Student: What is the target, and where does the binder sit?

Tutor: It is a HipA N-terminal subdomain 1 domain-containing protein from Gammaproteobacteria. The site combines helices bearing hydrophobic and charged side chains with neighbouring loops.

Student: Here is the target: MEKLRVALNGTVVGTLEKHAGGAMSFVYQEEWLAQAGARAISLSLPLQPEPFRGDMVYNFFDNLLPDSELIRSRIQARFRTTTKQPFDLLASIGSDCVGAIQLYPEHAEEVPVKLK

And the starting binder: MTEEEFDRMIERVYEKKGITDPKERERIKRAYYIHWLWFEHLKIMYPEIGREFERRMKEGYSYESLLNFLRKNLPGKTVMLEYLKAYIIDYLNQ

A model of the two together, with the target as the first chain:
């Protein structure tokens, strides 16, 4: 199973995990849920301790990427990603997302702080 | 612009900004490349808007003017707007 850390405005808030067949799940970390003023990453992914699965997860993370097949193929070729599925593209380029959300591999030693 | 033209452009950016650290070079190249792909994506998804935006950039419109054009013509496209804002900055720094 592969995992990406999900950061909101520079703070890790949860984990995106890829399962067999490419299905994704997202879960908020307990430290984030316990913080006063904690915010959800999306209205469709409200704060809760249980994992999210299915289309709500897929659609949120897929929307962080260009949806053109041509552009996704260029990302795959340039960064040598294993597939064009959202998780694999975000594993390669998610740390460079310009908005409030960044993703990076669980084993990365650097945690970039990007503020909008 | 082609992949090869991008690679030549990024080398000029390194020289202009005095960037020599390989990790910093890679970080900047990745960021510029992704911002450029969102501009290419704009031209695929909204060809008329993309053509006019590109024309204005080449004619030297200001950051604020270019951003206002995008906001007016791409309402609700929040993710795309953030990347295109970054692309304008990259373009002006080339």
């Amino acid at each position: 199973m592969e995992k990406l850390r999900v950061a909101l405005n520079g703070t890790v808030v949860g984990t995106l995990e890829k399962h067999a067949g490419g299905a994704m799940s997202f879960v908020y970390q307990e430290e984030w849920l316990a913080q006063a003023g904690a915010r959800a990453i999306s209205l469709s992914l409200p704060l809760q301790p249980e994992p999210f699965r299915g289309d709500m997860v897929y659609n949120f993370f897929d929307n962080l990427l260009p949806d053109s097949e041509l552009i996704r193929s260029r990302i795959q070729a340039r960064f040598r990603t294993t597939t064009k599925q959202p998780f694999d593209l975000l594993a390669s380029i998610g740390s460079d997302c310009v908005g409030a959300i960044q993703l990076y591999p669980e084993h990365a030693e650097e945690v970039p702080v990007k503020l909008k | 612009m082609t992949e090869e033209e991008f690679d030549r452009m990024i080398e000029r950016v390194y020289e202009k900004k005095g960037i020599t650290d390989p990790k910093e070079r890679e970080r900047i190249k990745r960021a510029y490349y992704i911002h450029w792909l969102w501009f290419e994506h704009l031209k695929i998804m909204y060809p008329e808007i993309g053509r006019e935006f590109e024309r204005r950039m080449k004619e030297g419109y200001s950051y604020e003017s270019l951003l206002n054009f995008l906001r007016k013509n791409l309402p609700g496209k929040t993710v795309m707007l953030e990347y295109l804002k970054a692309y304008i900055i990259d373009y002006l720094n080339q």

How are mutations judged?

Tutor: Each step is compared with the current lead, the best design so far. All structures and binding changes come from a model's predictions, not from measurements.

Student: The first step changes the binder's glutamate 82 to lysine. Glu82 grazes target Val98.

Tutor: It ranks lower. Lys82 rests against target Val98 and Gly99, so the added contact does not explain the result. The starting design stays.

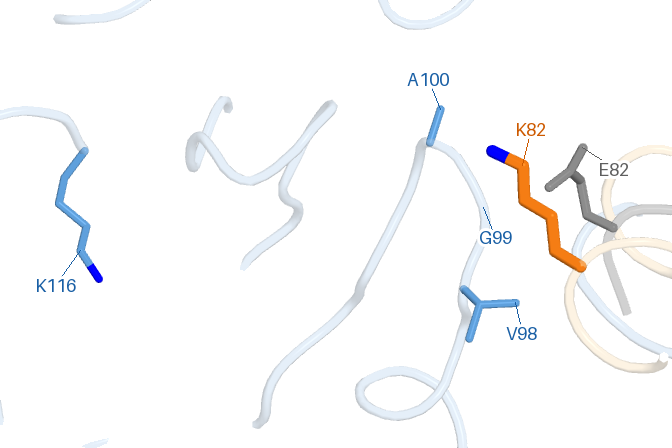
Glutamate 82 to lysine near target Val98 and Gly99, with the old side chain gray, the new one orange and target residues blue. Only one of the repeated predictions is pictured each time, with dashes for its possible hydrogen bonds; the text counts only contacts that most of the models share.

Student: What about methionine 9 to lysine with alanine 31 to asparagine? Met9 has no consistent target contact, and Ala31 brushes target Asp96.

Tutor: The pair comes out ahead in the prediction and becomes the current lead. Lys9 makes no lasting contact and Asn31 still only brushes Asp96, leaving the cause unclear.

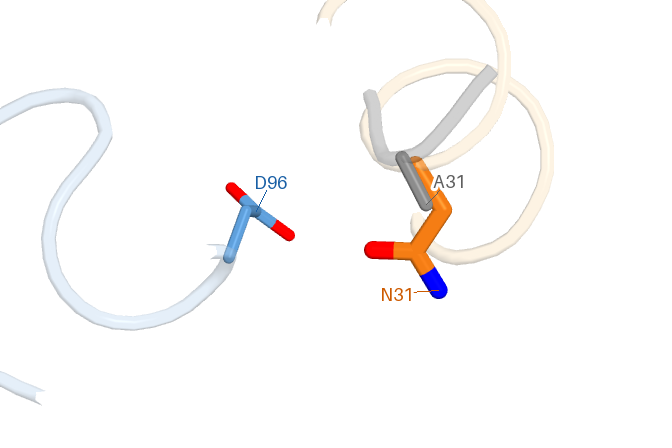
Alanine 31 to asparagine beside target Asp96.

Student: Next come glutamate 82 to arginine and tyrosine 83 to tryptophan. Glu82 skims target Val98, while Tyr83 lies against Cys97 and Val98.

Tutor: That is a far poorer predicted binder. Arg82 grazes target Gly99 and Ala100, and Trp83 keeps Cys97 but loses Val98. The bulkier pair may fit this loop badly, though either mutation could be responsible.

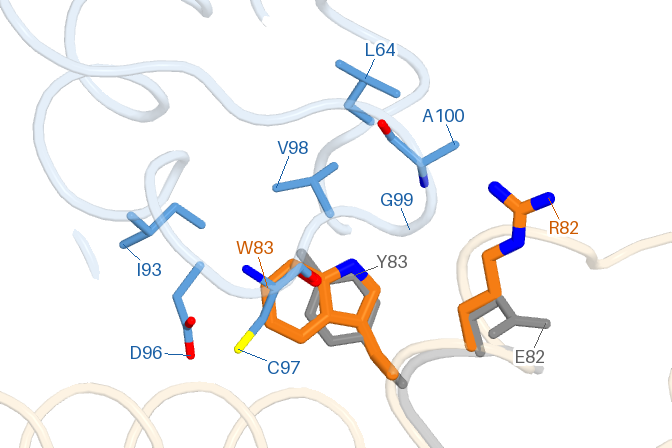
Glutamate 82 to arginine and tyrosine 83 to tryptophan near target Cys97, Val98 and Gly99.

Student: And isoleucine 44 to leucine? Ile44 nestles against target Leu70 and Ile71.

Tutor: It ranks about level, and the current lead stays. Leu44 retains only Leu70, suggesting some tolerance for a similar hydrophobic side chain.

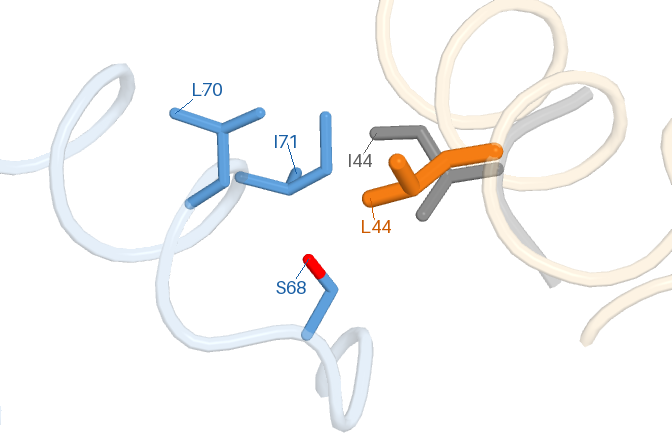
Isoleucine 44 to leucine beside target Leu70 and Ile71.

Student: How does tryptophan 38 to phenylalanine fare? Trp38 covers target Leu65 and Pro66.

Tutor: It comes out behind in the prediction. Phe38 touches the same residues, but contacts shift elsewhere, and binder Glu40 loses its salt bridge to target Arg74. The larger ring may help seat the whole helix.

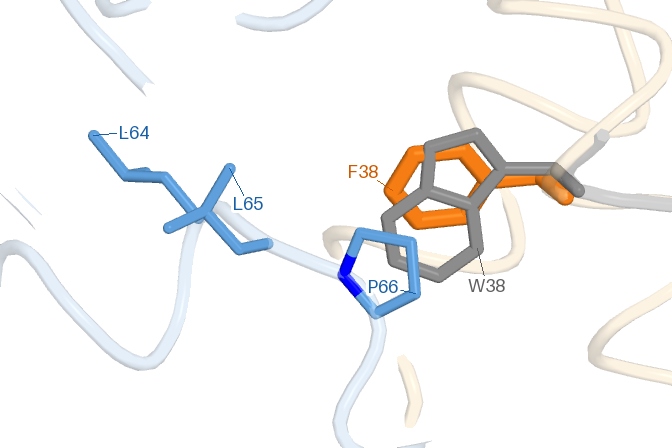
Tryptophan 38 to phenylalanine beside target Leu65 and Pro66.

Student: Now take aspartate 7 to threonine with isoleucine 44 to alanine. Asp7 forms a salt bridge with target Arg78, and Ile44 meets Leu70 and Ile71.

Tutor: This ranks far lower, and the binder cannot be placed reliably, so its new contacts are unknown. Removing a charge pair and hydrophobic bulk could each contribute.

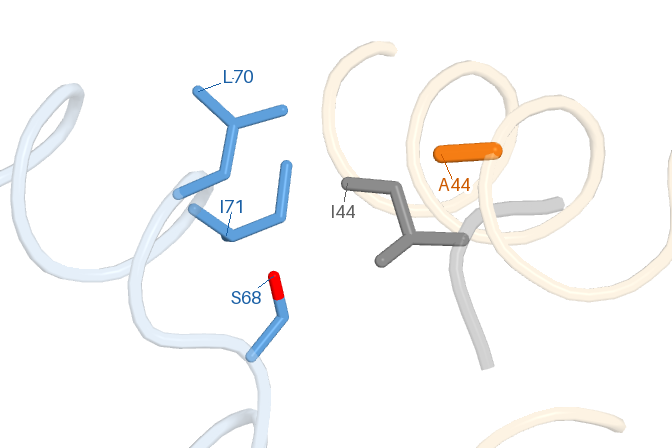
Isoleucine 44 to alanine, with target Leu70 and Ile71.

Student: What about glutamate 3 to tryptophan? Glu3 makes salt bridges to target Arg74 and Arg78.

Tutor: The variant falls far behind in the prediction. Trp3 leans on Arg78 but cannot balance its charge, and the salt bridges from binder Asp7 and Glu40 disappear too. These arginines probably favor acidic partners.

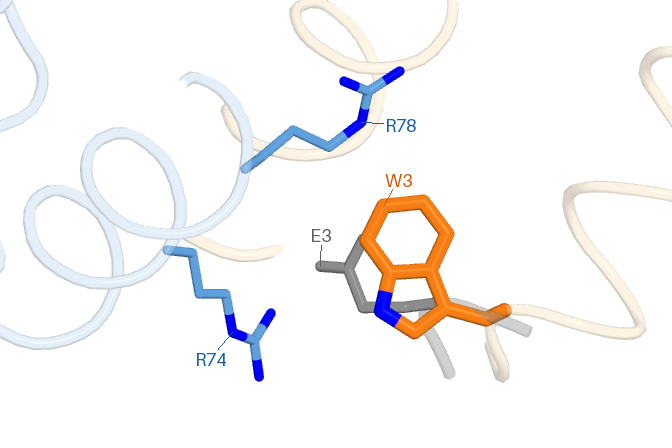
Glutamate 3 to tryptophan beside target Arg74 and Arg78.

Student: Then tyrosine 83 to isoleucine, where the ring lies against target Cys97 and Val98?

Tutor: It is a poorer predicted binder. Ile83 loses both contacts and merely skims target Asp96. A short, branched side chain seems to reach this loop less well than a ring.

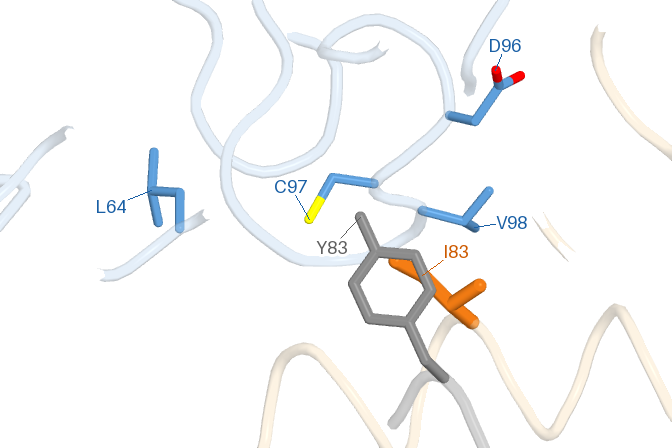
Tyrosine 83 to isoleucine near target Asp96, Cys97 and Val98.

Student: And tryptophan 36 to isoleucine? Trp36 makes glancing contact with target Arg74.

Tutor: That ranks lower. Ile36 has no consistent contact with the target. So light a contact explains little, and the tryptophan may also support the binder's fold.

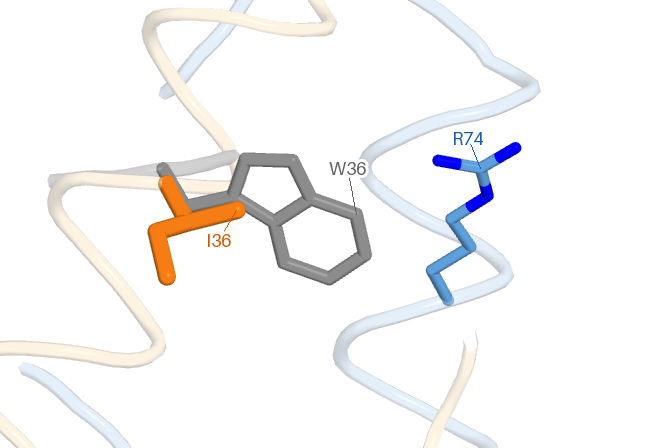
Tryptophan 36 to isoleucine near target Arg74.

Student: Next is arginine 30 to glutamine. Arg30 touches target Phe79, hydrogen-bonds to the Ser92 backbone and forms a salt bridge with Asp96.

Tutor: The prediction is essentially unchanged, as is the current lead. Gln30 keeps the Phe79 and Ser92 interactions and hydrogen-bonds to Asp96, as binder Asn31 now does. Hydrogen bonds can apparently stand in for the charge pair.

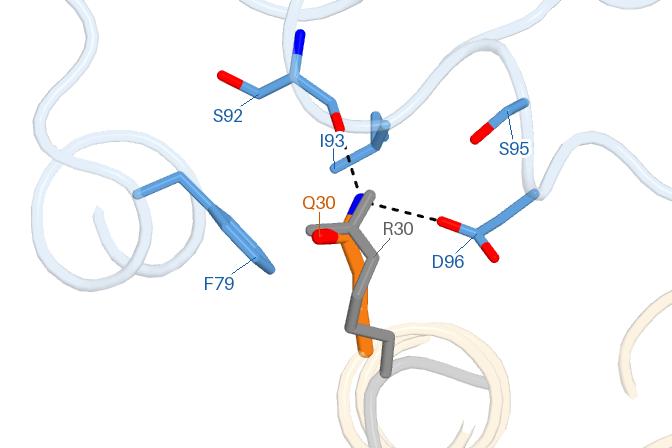
Arginine 30 to glutamine among target Phe79, Ser92 and Asp96.

Student: What of glutamate 3 to aspartate with histidine 41 to glutamate? Glu3 pairs with target Arg74 and Arg78. His41 touches target Pro66, Asp67, Ser68 and Ile71, hydrogen-bonding to Asp67.

Tutor: Together they come out far ahead in the prediction and become the current lead. Asp3 keeps the salt bridges. Glu41 stays against Pro66 and hydrogen-bonds to the backbone of Asp67 and Ser68, and to the Ser68 side chain. A carboxylate suits backbone NH groups and hydroxyls, which may outweigh repulsion from Asp67, but neither mutation is tested alone.

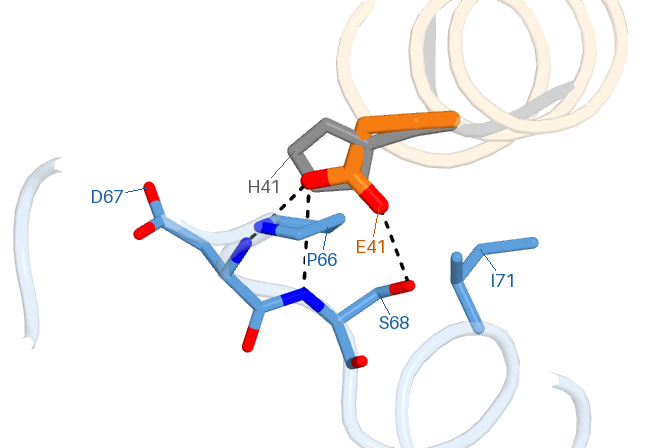
Histidine 41 to glutamate beside target Pro66, Asp67 and Ser68.

Student: How about tyrosine 83 to histidine? Tyr83 still rests on target Cys97 and Val98.

Tutor: It is a better predicted binder and takes over as the current lead. His83 preserves both contacts and adds a hydrogen bond to the Val98 backbone. Its compact ring probably combines packing with a well-placed nitrogen.

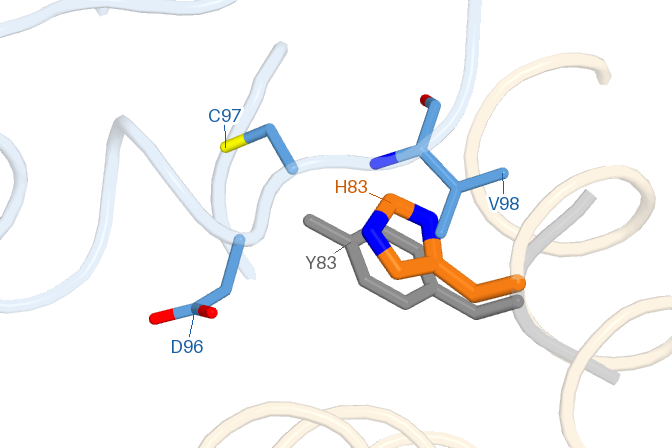
Tyrosine 83 to histidine beside target Cys97 and Val98.

Student: Now lysine 29 to histidine with tryptophan 38 to methionine. Lys29 sits near target Arg78, also positive, and Trp38 covers Leu65 and Pro66.

Tutor: The pair ranks far lower. His29 brushes Arg78, while Met38 keeps only Pro66. Binder Glu41 loses its hydrogen bond to the target's Ser68 side chain, and binder His83 its bond to Val98. Losing the broad ring is a plausible cause, though His29 may contribute.

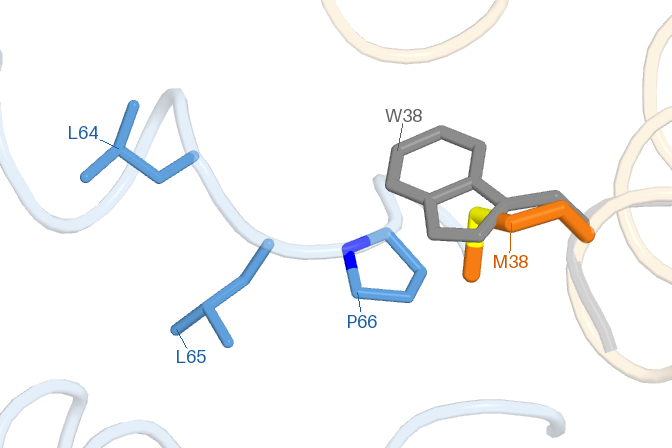
Tryptophan 38 to methionine beside target Leu65 and Pro66.

Student: And tryptophan 38 to leucine with glutamate 41 to tryptophan? Trp38 lies over target Leu65 and Pro66, and Glu41 hydrogen-bonds to Asp67 and Ser68.

Tutor: This gives a much poorer predicted binder. Leu38 meets target Cys97 instead. Trp41 contacts target Pro66, Asp67 and Ile71 and hydrogen-bonds to Asp67, but the Ser68 bonds vanish. Both changes may loosen the hold on this loop.

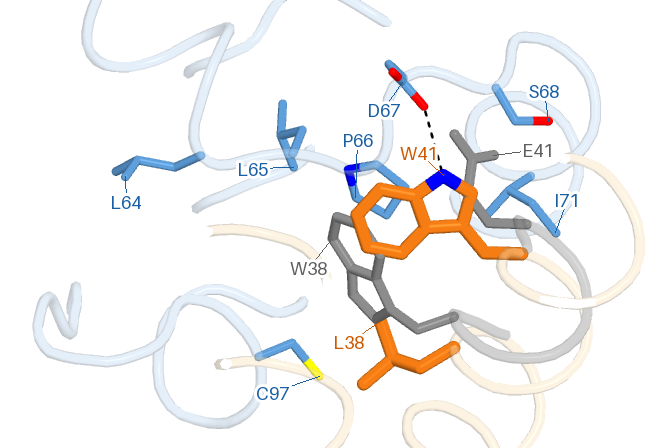
Tryptophan 38 to leucine and glutamate 41 to tryptophan around target Leu65, Pro66, Asp67 and Ser68.

Student: What happens with aspartate 3 to proline and glutamate 41 to arginine? Asp3 pairs with target Arg74 and Arg78, and Glu41 bonds to Asp67 and Ser68.

Tutor: They come out far behind in the prediction, with no trustworthy placement of the binder. Proline cannot form salt bridges, and arginine cannot replace a carboxylate as a hydrogen-bond acceptor, so either could be the cause.

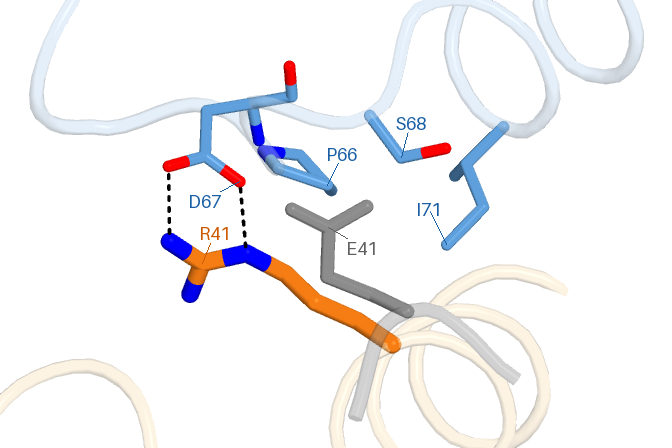
Glutamate 41 to arginine, with target Pro66, Asp67 and Ser68.

Student: Consider arginine 30 to valine with glutamate 40 to arginine. Arg30 engages target Phe79, Ser92 and Asp96, and Glu40 forms a salt bridge with Arg74.

Tutor: That ranks lower. Val30 retains only Phe79, and Arg40 brings positive charge near Arg74. Lost polar bonds and new repulsion could both matter.

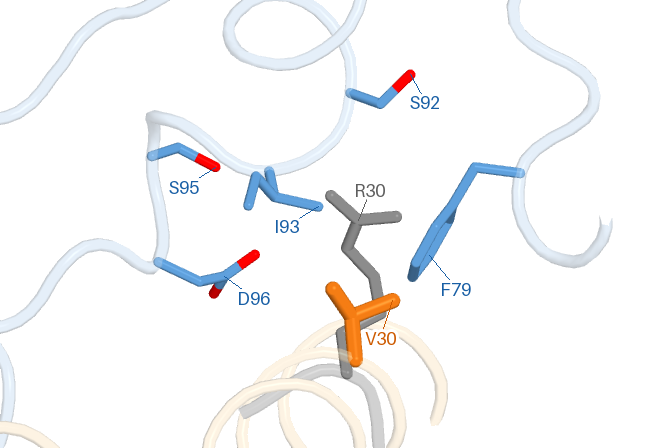
Arginine 30 to valine near target Phe79, Ser92 and Asp96.

Student: Which design is best overall?

Tutor: The current lead, carrying Asp3, Lys9, Asn31, Glu41 and His83. It ranks far higher than the start, with a confidently predicted interface.

Its sequence is: MTDEEFDRKIERVYEKKGITDPKERERIKRNYYIHWLWFEELKIMYPEIGREFERRMKEGYSYESLLNFLRKNLPGKTVMLEHLKAYIIDYLNQ

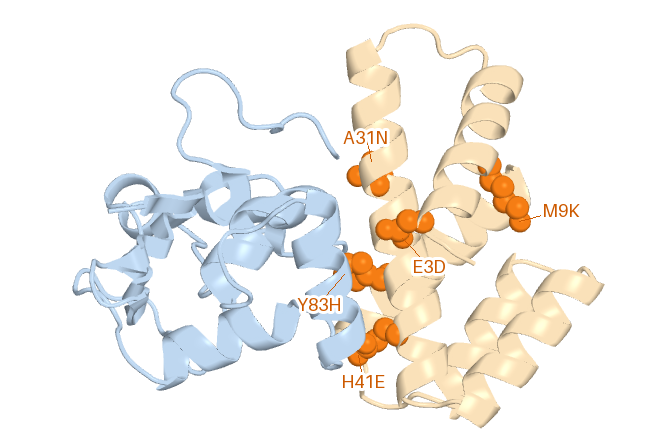
The final complex, with the target pale blue, the binder pale orange and side chains that differ from the start as orange spheres.

Student: So what does this target want from a binder?

Tutor: The predictions favor acids at binder positions 3, 7 and 40, facing target Arg74 and Arg78, with the clearest evidence at 3. Binder Tyr33, Ile34 and Leu37, never varied here, cover the hydrophobic surface of target Ile71, Ile75, Phe79 and Ile93. Binder position 44 takes isoleucine or leucine against target Leu70.

At the loops, the favored binder residues are Trp38 over target Leu65 and Pro66, Glu41 bonding to Asp67 and Ser68, and His83 against Cys97 and Val98. Binder position 30 suits a long hydrogen-bond donor, arginine or glutamine, reaching target Ser92 and Asp96.

The predictions discourage shrinking binder Trp36 or Trp38, removing the acids that face the arginines, and placing positive charge at 82 or isoleucine at 83. Bulky replacements for Glu41 also look unfavorable, though they appear only in paired mutations.